Biochemist: The target is 8-oxo-dGTP diphosphatase from Alteromonadales.

Target sequence: MKRVHVAAGIIINPEHKILLSRRLSHQHQGGKWEFPGGKVEQGETVSEALTRELEEEVNLTIFDCSLFETISFDYPDKQVLLEFMLVTDFSGNANGNEGQEIRWVEVQALNQYEFPAANQPIVTALMQQFS

Starting binder: QQAAEMLQIAAKRLLRRIRRMIRALEDDEDEDDEEEELLRELRRLQRALMRLFRQFVRYERDGNHAKAAEVAVRMLKAMVESRRFLQREQKRLQ

Co-folded model of the target and the binder:
């Protein structure tokens, strides 16, 4: 059984806001907010995958990332590993390249946004650590 | 400054072209061995170009023009190779 490996970016700007992306309304869990990212492909490191995904999805070129938190979920047919990476060194102006809404959100305001249940522990941890 | 900006724009355009081809192949549920090999090569090209692009952007931001010039040469070569590959493969797929 192969584990699906996903990298997500917790991108913090100099104003200490975090970049969120809103899932498109016709997608699974549409309308909920998420940290941008995507699948780590065969032959990629987590850093390489996140660099690729953030350039593609939100028009940011990142230069560093560090592990914030890892979450694992087991489904009947697959295992999912989610690695949430802190990003504070980047260039570019964020843009929803896939047509999605993006928003810079204060850490203290994260609890005003609806996330998929899997992401809630990350939101809680961020609010505790960066408040 | 203008040359660096134009190189970045050209690289981003090529990366978007590669991404579109990857997405189209990923949406084809009945991929054969030839399409699977094409997808693998497209992903390799994407990773290589993205790595060089990221290095170039960082060196330019940091004012390290000597290193940026070294990366630009490698980036241009990778872009030429990628364009030739894409042109050949798109003709075969049509």
């Amino acid at each position: 059984m192969k584990r699906v490996h996903v990298a997500a970016g917790i991108i913090i700007n100099p104003e200490h806001k975090i970049l969120l992306s809103r899932r498109l309304s016709h997608q699974h869990q549409g309308g909920k907010w998420e940290f941008p990212g995507g699948k780590v492909e065969q032959g990629e490191t987590v850093s390489e995958a996140l660099t690729r995904e953030l350039e593609e999805e939100v028009n940011l070129t990142i230069f560093d990332c560090s592990l914030f938190e890892t979450i694992s979920f087991d489904y009947p047919d697959k295992q999912v590993l989610l690695e949430f990476m802190l990003v504070t060194d980047f260039s570019g102006n964020a843009n929803g390249n896939e047509g999605q809404e993006i928003r810079w959100v204060e850490v203290q305001a994260l609890n005003q946004y609806e996330f998929p249940a899997a992401n809630q522990p990350i939101v809680t941890a961020l609010m505790q650590q960066f408040s | 400054q203008q040359a660096a900006e134009m190189l970045q724009i050209a690289a981003k355009r090529l990366l978007r072209r590669i991404r579109r081809m990857i997405r189209a192949l990923e949406d084809d549920e009945d991929e054969d061995d030839e399409e699977e090999e094409l997808l693998r090569e497209l992903r390799r090209l994407q990773r290589a170009l993205m790595r060089l692009f990221r290095q170039f952007v960082r060196y330019e931001r940091d004012g390290n023009h000597a290193k940026a010039a070294e990366v630009a040469v490698r980036m241009l070569k990778a872009m030429v190779e990628s364009r030739r590959f894409l042109q050949r493969e798109q003709k075969r797929l049509q």

Structural biologist: Every structure here, and every gain, loss or tie, is computed rather than measured.

Biochemist: The first trial puts R19L into the binder. How does it fare?

Structural biologist: It comes out far behind in the prediction. R19, on the binder's first helix, lies against the target's E56 and forms a salt bridge with it. With leucine, the binder has no reliable placement. Leucine is shorter and uncharged, so arginine's reach and charge probably matter here.

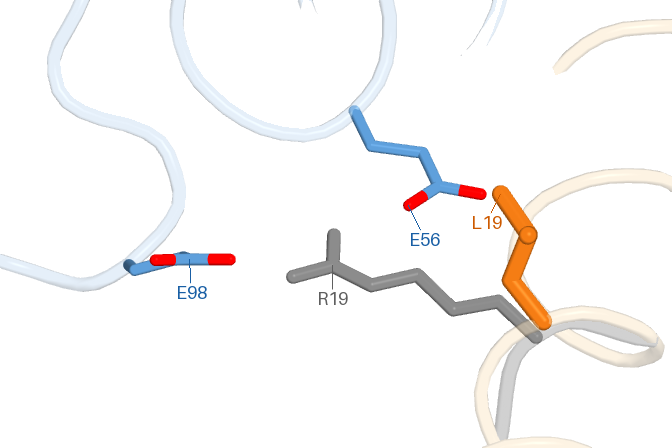
R19L laid onto the earlier design's pose near target E56 and E98, with the old side chain gray, the new one orange and target residues blue. These views use one predicted model apiece and draw its polar contacts as dashes; the text goes by what most predictions agree on, which may be fewer bonds.

Biochemist: What about K12I, on the same helix?

Structural biologist: That also falls far behind. K12 makes a salt bridge with the target's E55 and a hydrogen bond to its N59. Isoleucine's side chain can make neither, which may be why the docking becomes uncertain.

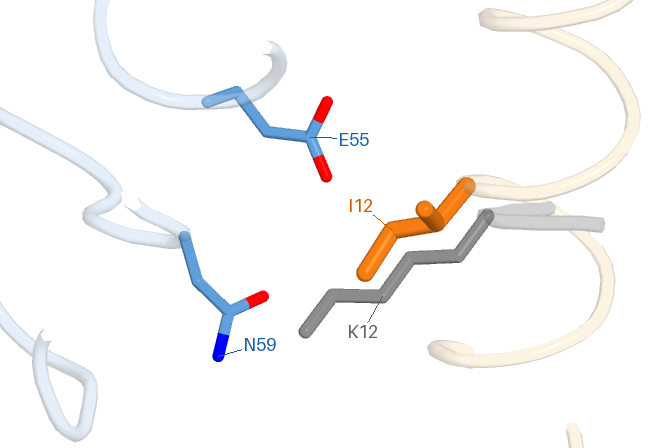
K12I beside target E55 and N59.

Biochemist: And E26K?

Structural biologist: The prediction puts it about level. The binder's E26 sits near the target's E41, negative against negative, and lysine turns that into a salt bridge. Elsewhere, binder R58 gains a bridge to target D89, while binder R47 loses touch with target E44. The better charge match brings no net benefit, so the starting sequence remains the working design.

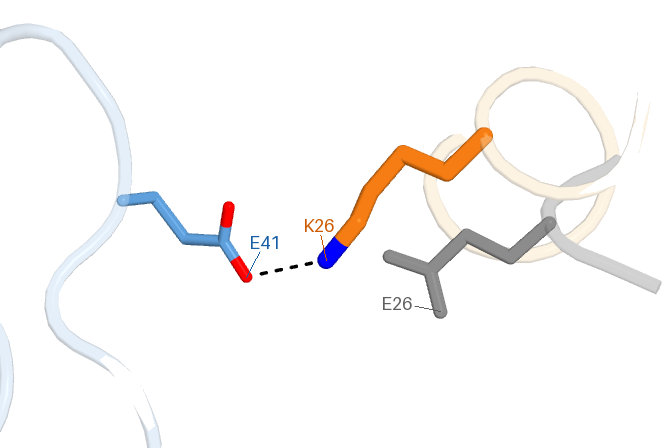
E26K beside target E41.

Biochemist: How does R19M+R47N+R61L do?

Structural biologist: Far behind, with no dependable pose. Besides R19's bridge, it gives up two arginines on the second helix. R47 hydrogen-bonds to the backbone of target Q42 and rests on E44, while R61 lies against target F63 and pairs with D89. Losing positive charge against an acidic surface is a plausible cause, but no one replacement can be blamed.

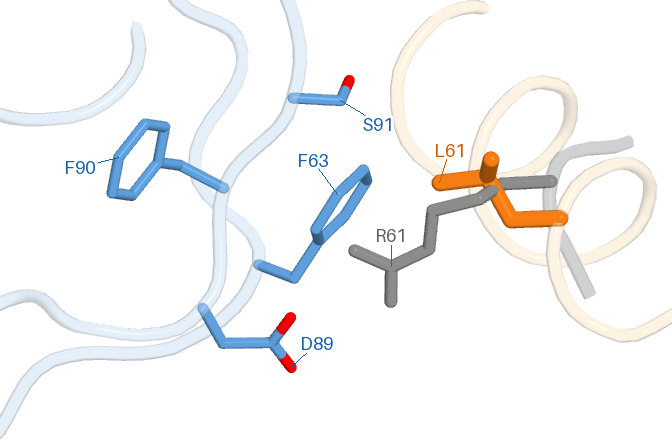
R61L with target F63, D89, F90 and S91.

Biochemist: What does M50Y do?

Structural biologist: It comes out ahead in the prediction and becomes the working design. Methionine, on the second helix, lies against T51 and E55 of a target helix. Tyrosine keeps the E55 contact, trades T51 for R52 and hydrogen-bonds to E56. A ring with a polar tip seems well suited to covering these long charged side chains while bonding to a carboxylate.

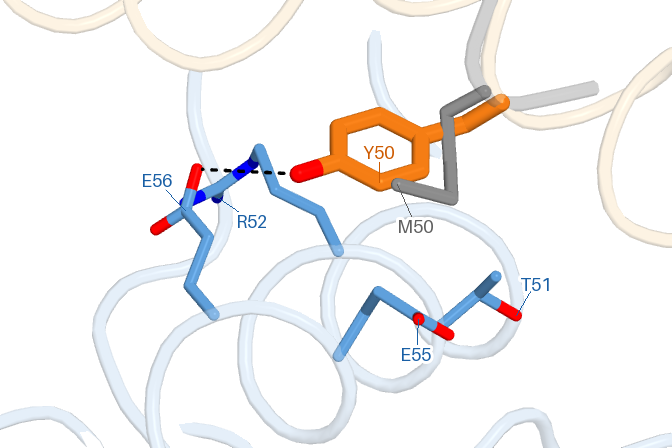
M50Y among target T51, R52, E55 and E56.

Biochemist: From there, R19Y+Y50L+R58Y?

Structural biologist: It lands far behind. The binder gives up R19's bridge to target E56, Y50's ring and hydrogen bond, and R58's pairing with target D89 beside F63. No convincing complex emerges, and since R19 has already proved sensitive alone, this says little about the other two positions.

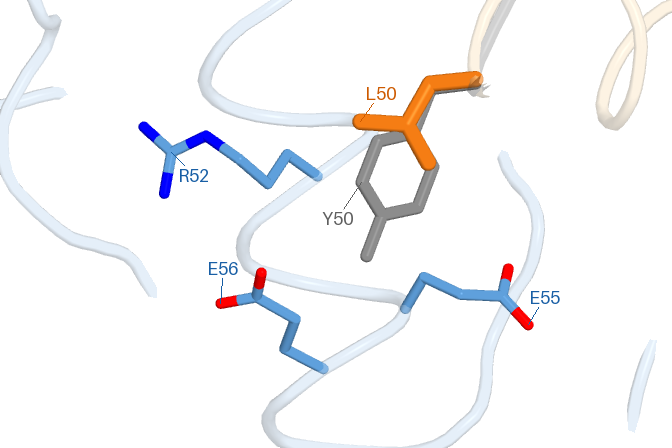
Y50L laid onto the earlier design's pose, with target R52, E55 and E56.

Biochemist: What happens with R16K?

Structural biologist: The prediction is essentially unchanged, and the replacement is not kept. Neither side chain at this first-helix position holds a lasting contact with the target, and the charge stays the same. Binder R19 picks up a bridge to target E41 but also comes near the positive R52 there.

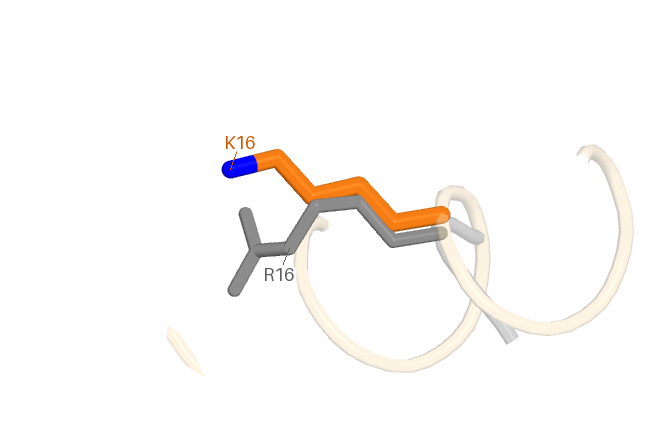
R16K, with no target residue close enough to be drawn.

Biochemist: And R19E+R54E+R58M?

Structural biologist: That one trails by a wide margin. In the working design, R19 pairs with target E56, R54 lies on target T61 and F63, and R58 touches F63 and pairs with D89. Removing these positive charges and adding negative ones probably repels the acidic site, and the pose is no longer trustworthy.

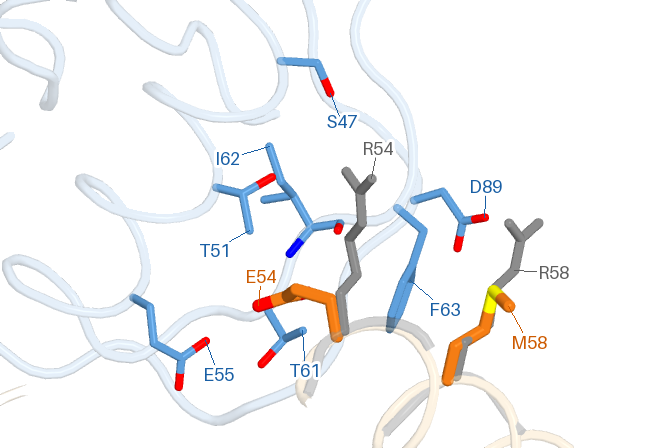
R54E and R58M laid onto the earlier design's pose, with target S47, T51, E55, T61, I62, F63 and D89.

Biochemist: How about Q46A?

Structural biologist: It comes out far behind in the prediction. Q46, a helical turn from Y50, leans on the target's R52. With alanine, the binder has no well-defined position. That is a large effect for a modest contact, and suggests this spot needs a side chain long enough to reach the target.

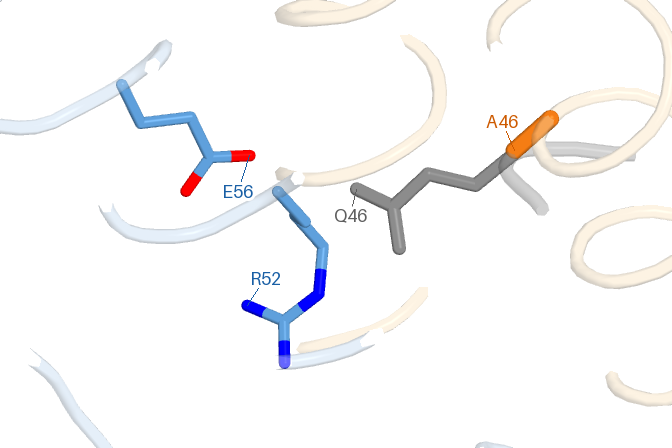
Q46A near target R52 and E56.

Biochemist: What does F53Y give?

Structural biologist: A design that comes out behind. F53, on the second helix, rests against the target's E55, and tyrosine keeps that contact and adds a hydrogen bond. However, binder R23 loses its bridge to target E98, binder R54 leaves target T61, and binder R19 comes near both E41 and R52 on the target. Accommodating the hydroxyl may cost more than the new bond returns.

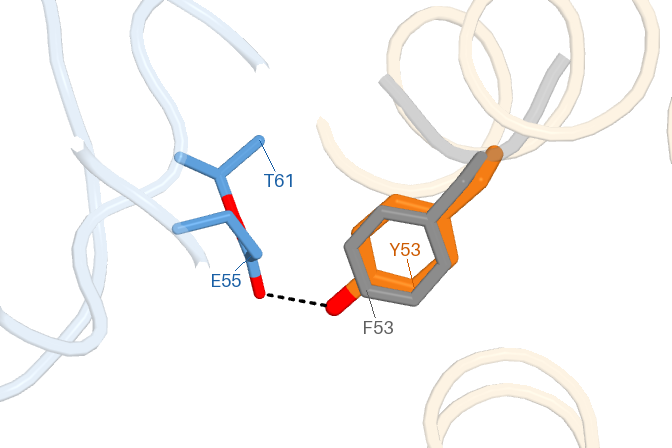
F53Y beside target E55 and T61.

Biochemist: Next is R19Q+R47V+F53E.

Structural biologist: The prediction leaves it far behind, without a credible docking. R19 loses its charge beside target E56. Valine is much shorter than R47, which touches target G43 and E44 and hydrogen-bonds to the G43 backbone. Glutamate puts a negative charge where F53 meets target E55. Any of these could contribute.

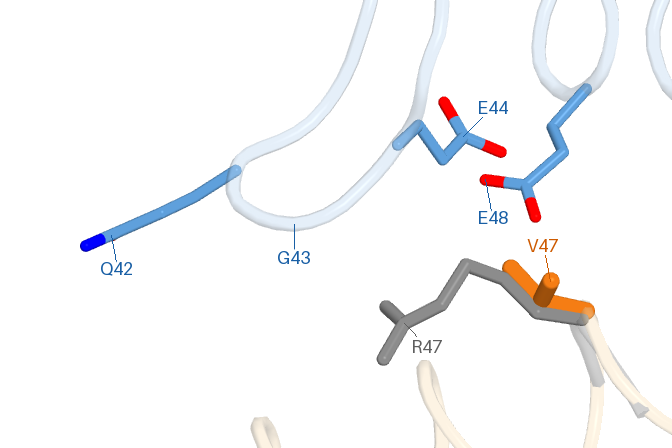
R47V laid onto the earlier design's pose, with target Q42, G43, E44 and E48.

Biochemist: And R19Q+R43K+Y50Q?

Structural biologist: Again far behind, with the placement uncertain. Lysine keeps the charge that R43 offers the target's E41, but R19's bridge to E56 is given up, as is Y50's ring against target R52 and E55. Every variant lacking R19 has fared badly, so lysine at 43 cannot be judged from this.

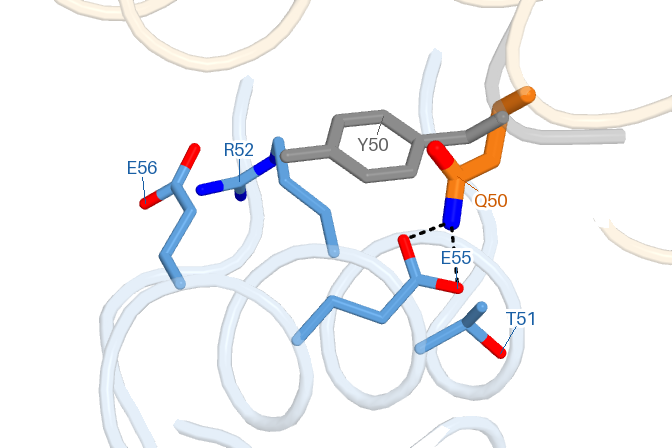
Y50Q among target T51, R52, E55 and E56.

Biochemist: What about R40S+F53R+R54P?

Structural biologist: It comes out ahead in the prediction, and all three replacements enter the working design. Position 40 has no lasting target contact before or after. Where F53 only rested on the target's E55, arginine forms a salt bridge with it and hydrogen-bonds to target T61. Proline at 54 keeps the T61 contact but gives up F63, and binder R19 gains a bridge to target E98. Proline usually strains a helix, so the gain is surprising, and it cannot be assigned to any one replacement.

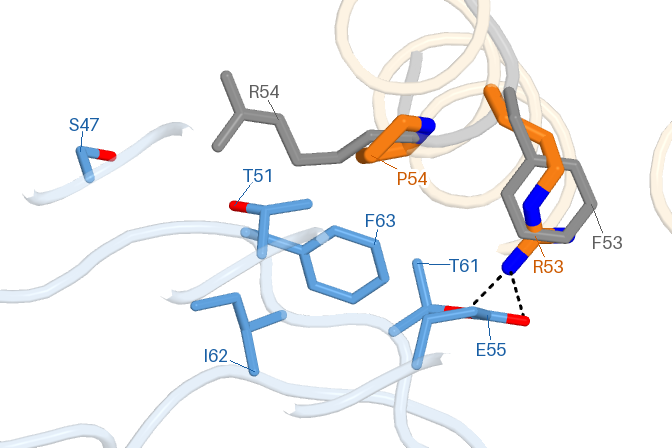
R54P and F53R with target S47, T51, E55, T61, I62 and F63.

Biochemist: How does Q46K+R58A+R61M compare?

Structural biologist: It drops far behind, and no pose is convincing. In the working design, Q46 touches target R52 and hydrogen-bonds to E56. R58 and R61 both lie against target F63, with R61 also bridging to D89. Stripping both arginines from that loop patch could explain the loss, though the lysine may share the blame.

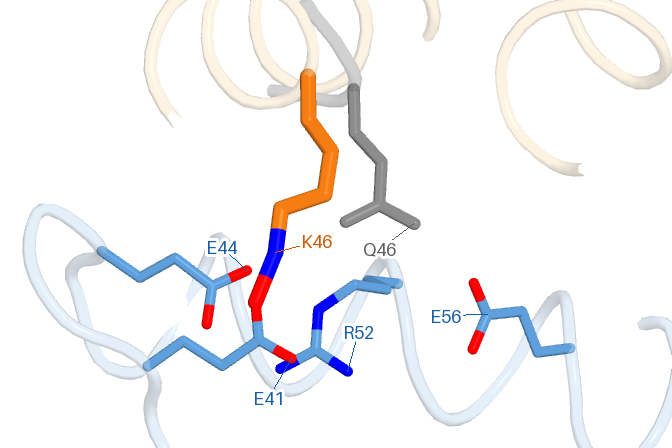
Q46K near target E41, E44, R52 and E56.

Biochemist: What about E89A, on the binder's third helix?

Structural biologist: It comes out far behind. Neither residue has a stable contact with the target, yet binder R23 and R43 lose their bridges to target E98 and E41, and binder E26 moves away from E41. The effect looks indirect, perhaps through the arrangement of the helices, but the contacts do not show the cause.

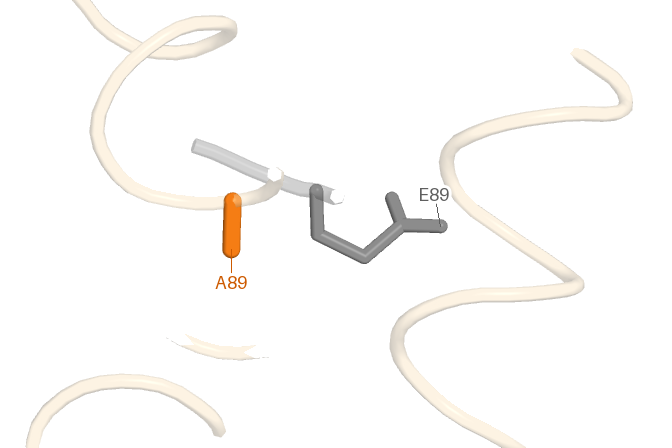
E89A, with no target residue near enough to be drawn.

Biochemist: And Q46R?

Structural biologist: This comes out ahead in the prediction and is carried into the working design. Like glutamine, arginine lies against the target's R52, but it trades the hydrogen bond to E56 for a salt bridge with target E41. That bridge apparently outweighs both the nearby positive charge of R52 and binder R47's lost contact with target E44.

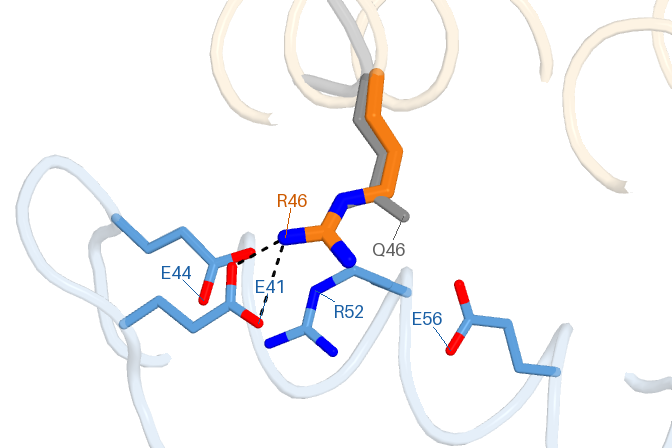
Q46R among target E41, E44, R52 and E56.

Biochemist: What does R53L do?

Structural biologist: It comes out roughly even, so arginine stays. Leucine only grazes the target's E55, giving up the salt bridge and the hydrogen bond to T61. Meanwhile, binder K12 forms a bridge to E55, which may compensate. Evidently R53 itself is not essential in the prediction.

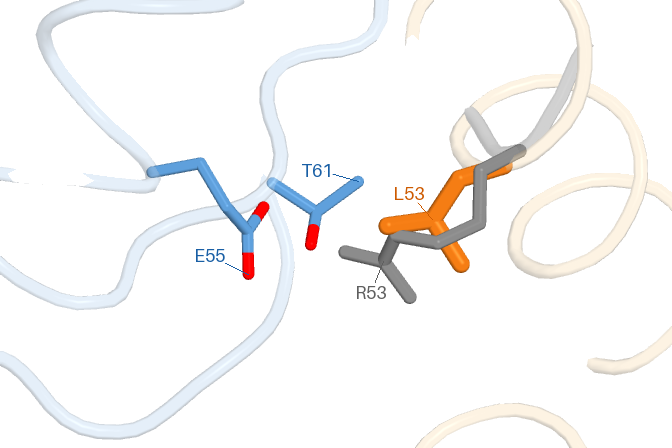
R53L beside target E55 and T61.

Biochemist: And Q2R+R43H+R46Q?

Structural biologist: That falls behind in the prediction. Position 2 makes no lasting target contact either way. Histidine at 43 still touches the target's E41 but loses the salt bridge. Glutamine at 46 keeps target R52 and regains E56, but also gives up its bridge to E41. Binder R47 returns to target E44. Losing the charge pairing at E41 is the likely cost, consistent with the earlier gain from Q46R alone.

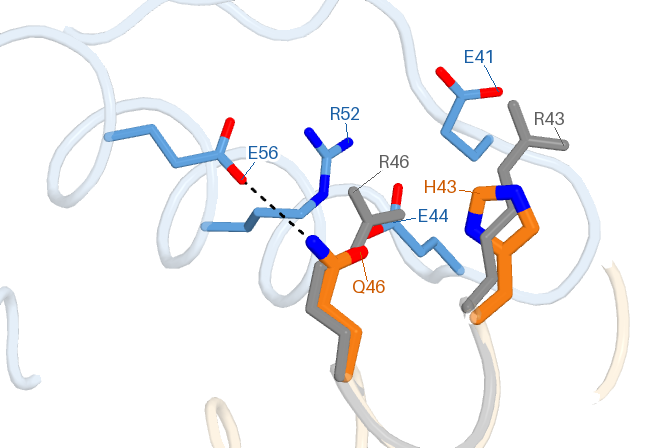
R46Q and R43H with target E41, E44, R52 and E56.

Biochemist: Which design is best overall?

Structural biologist: The one carrying R40S+Q46R+M50Y+F53R+R54P. It comes out far ahead of the start in the prediction, with a confidently modelled interface.

Final binder: QQAAEMLQIAAKRLLRRIRRMIRALEDDEDEDDEEEELLSELRRLRRALYRLRPQFVRYERDGNHAKAAEVAVRMLKAMVESRRFLQREQKRLQ

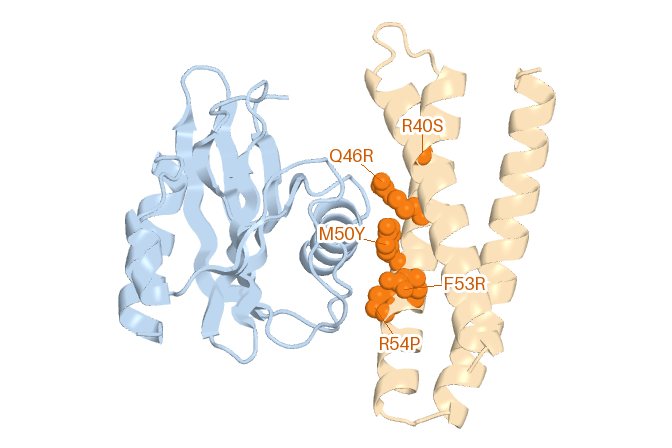
The whole final complex, with the target pale blue, the binder pale orange and side chains that differ from the start as orange spheres.

Biochemist: So what does this target want from a binder?

Structural biologist: The predictions favor long, positive side chains facing its acidic surface, mostly from the binder's second helix. Binder R43 and R46 pair with target E41, R47 and R51 meet target E48, and R58 and R61 lie on target F63 while pairing with D89. Tyrosine is favored at binder position 50, against target R52 and E55, and binder P54 and V57 supply compact nonpolar contacts at target T61. Position 53 accepts arginine or leucine, whereas tyrosine fares worse than phenylalanine. On the first helix, the predictions favor keeping R19 against target E56, with R23 reaching target E98.

They disfavor replacing the binder's R19, putting isoleucine at 12, trimming position 46 to alanine or removing several interface arginines together. An added salt bridge or hydrogen bond does not guarantee better predicted binding, and even a residue with no lasting target contact, such as the binder's E89, can be costly to replace.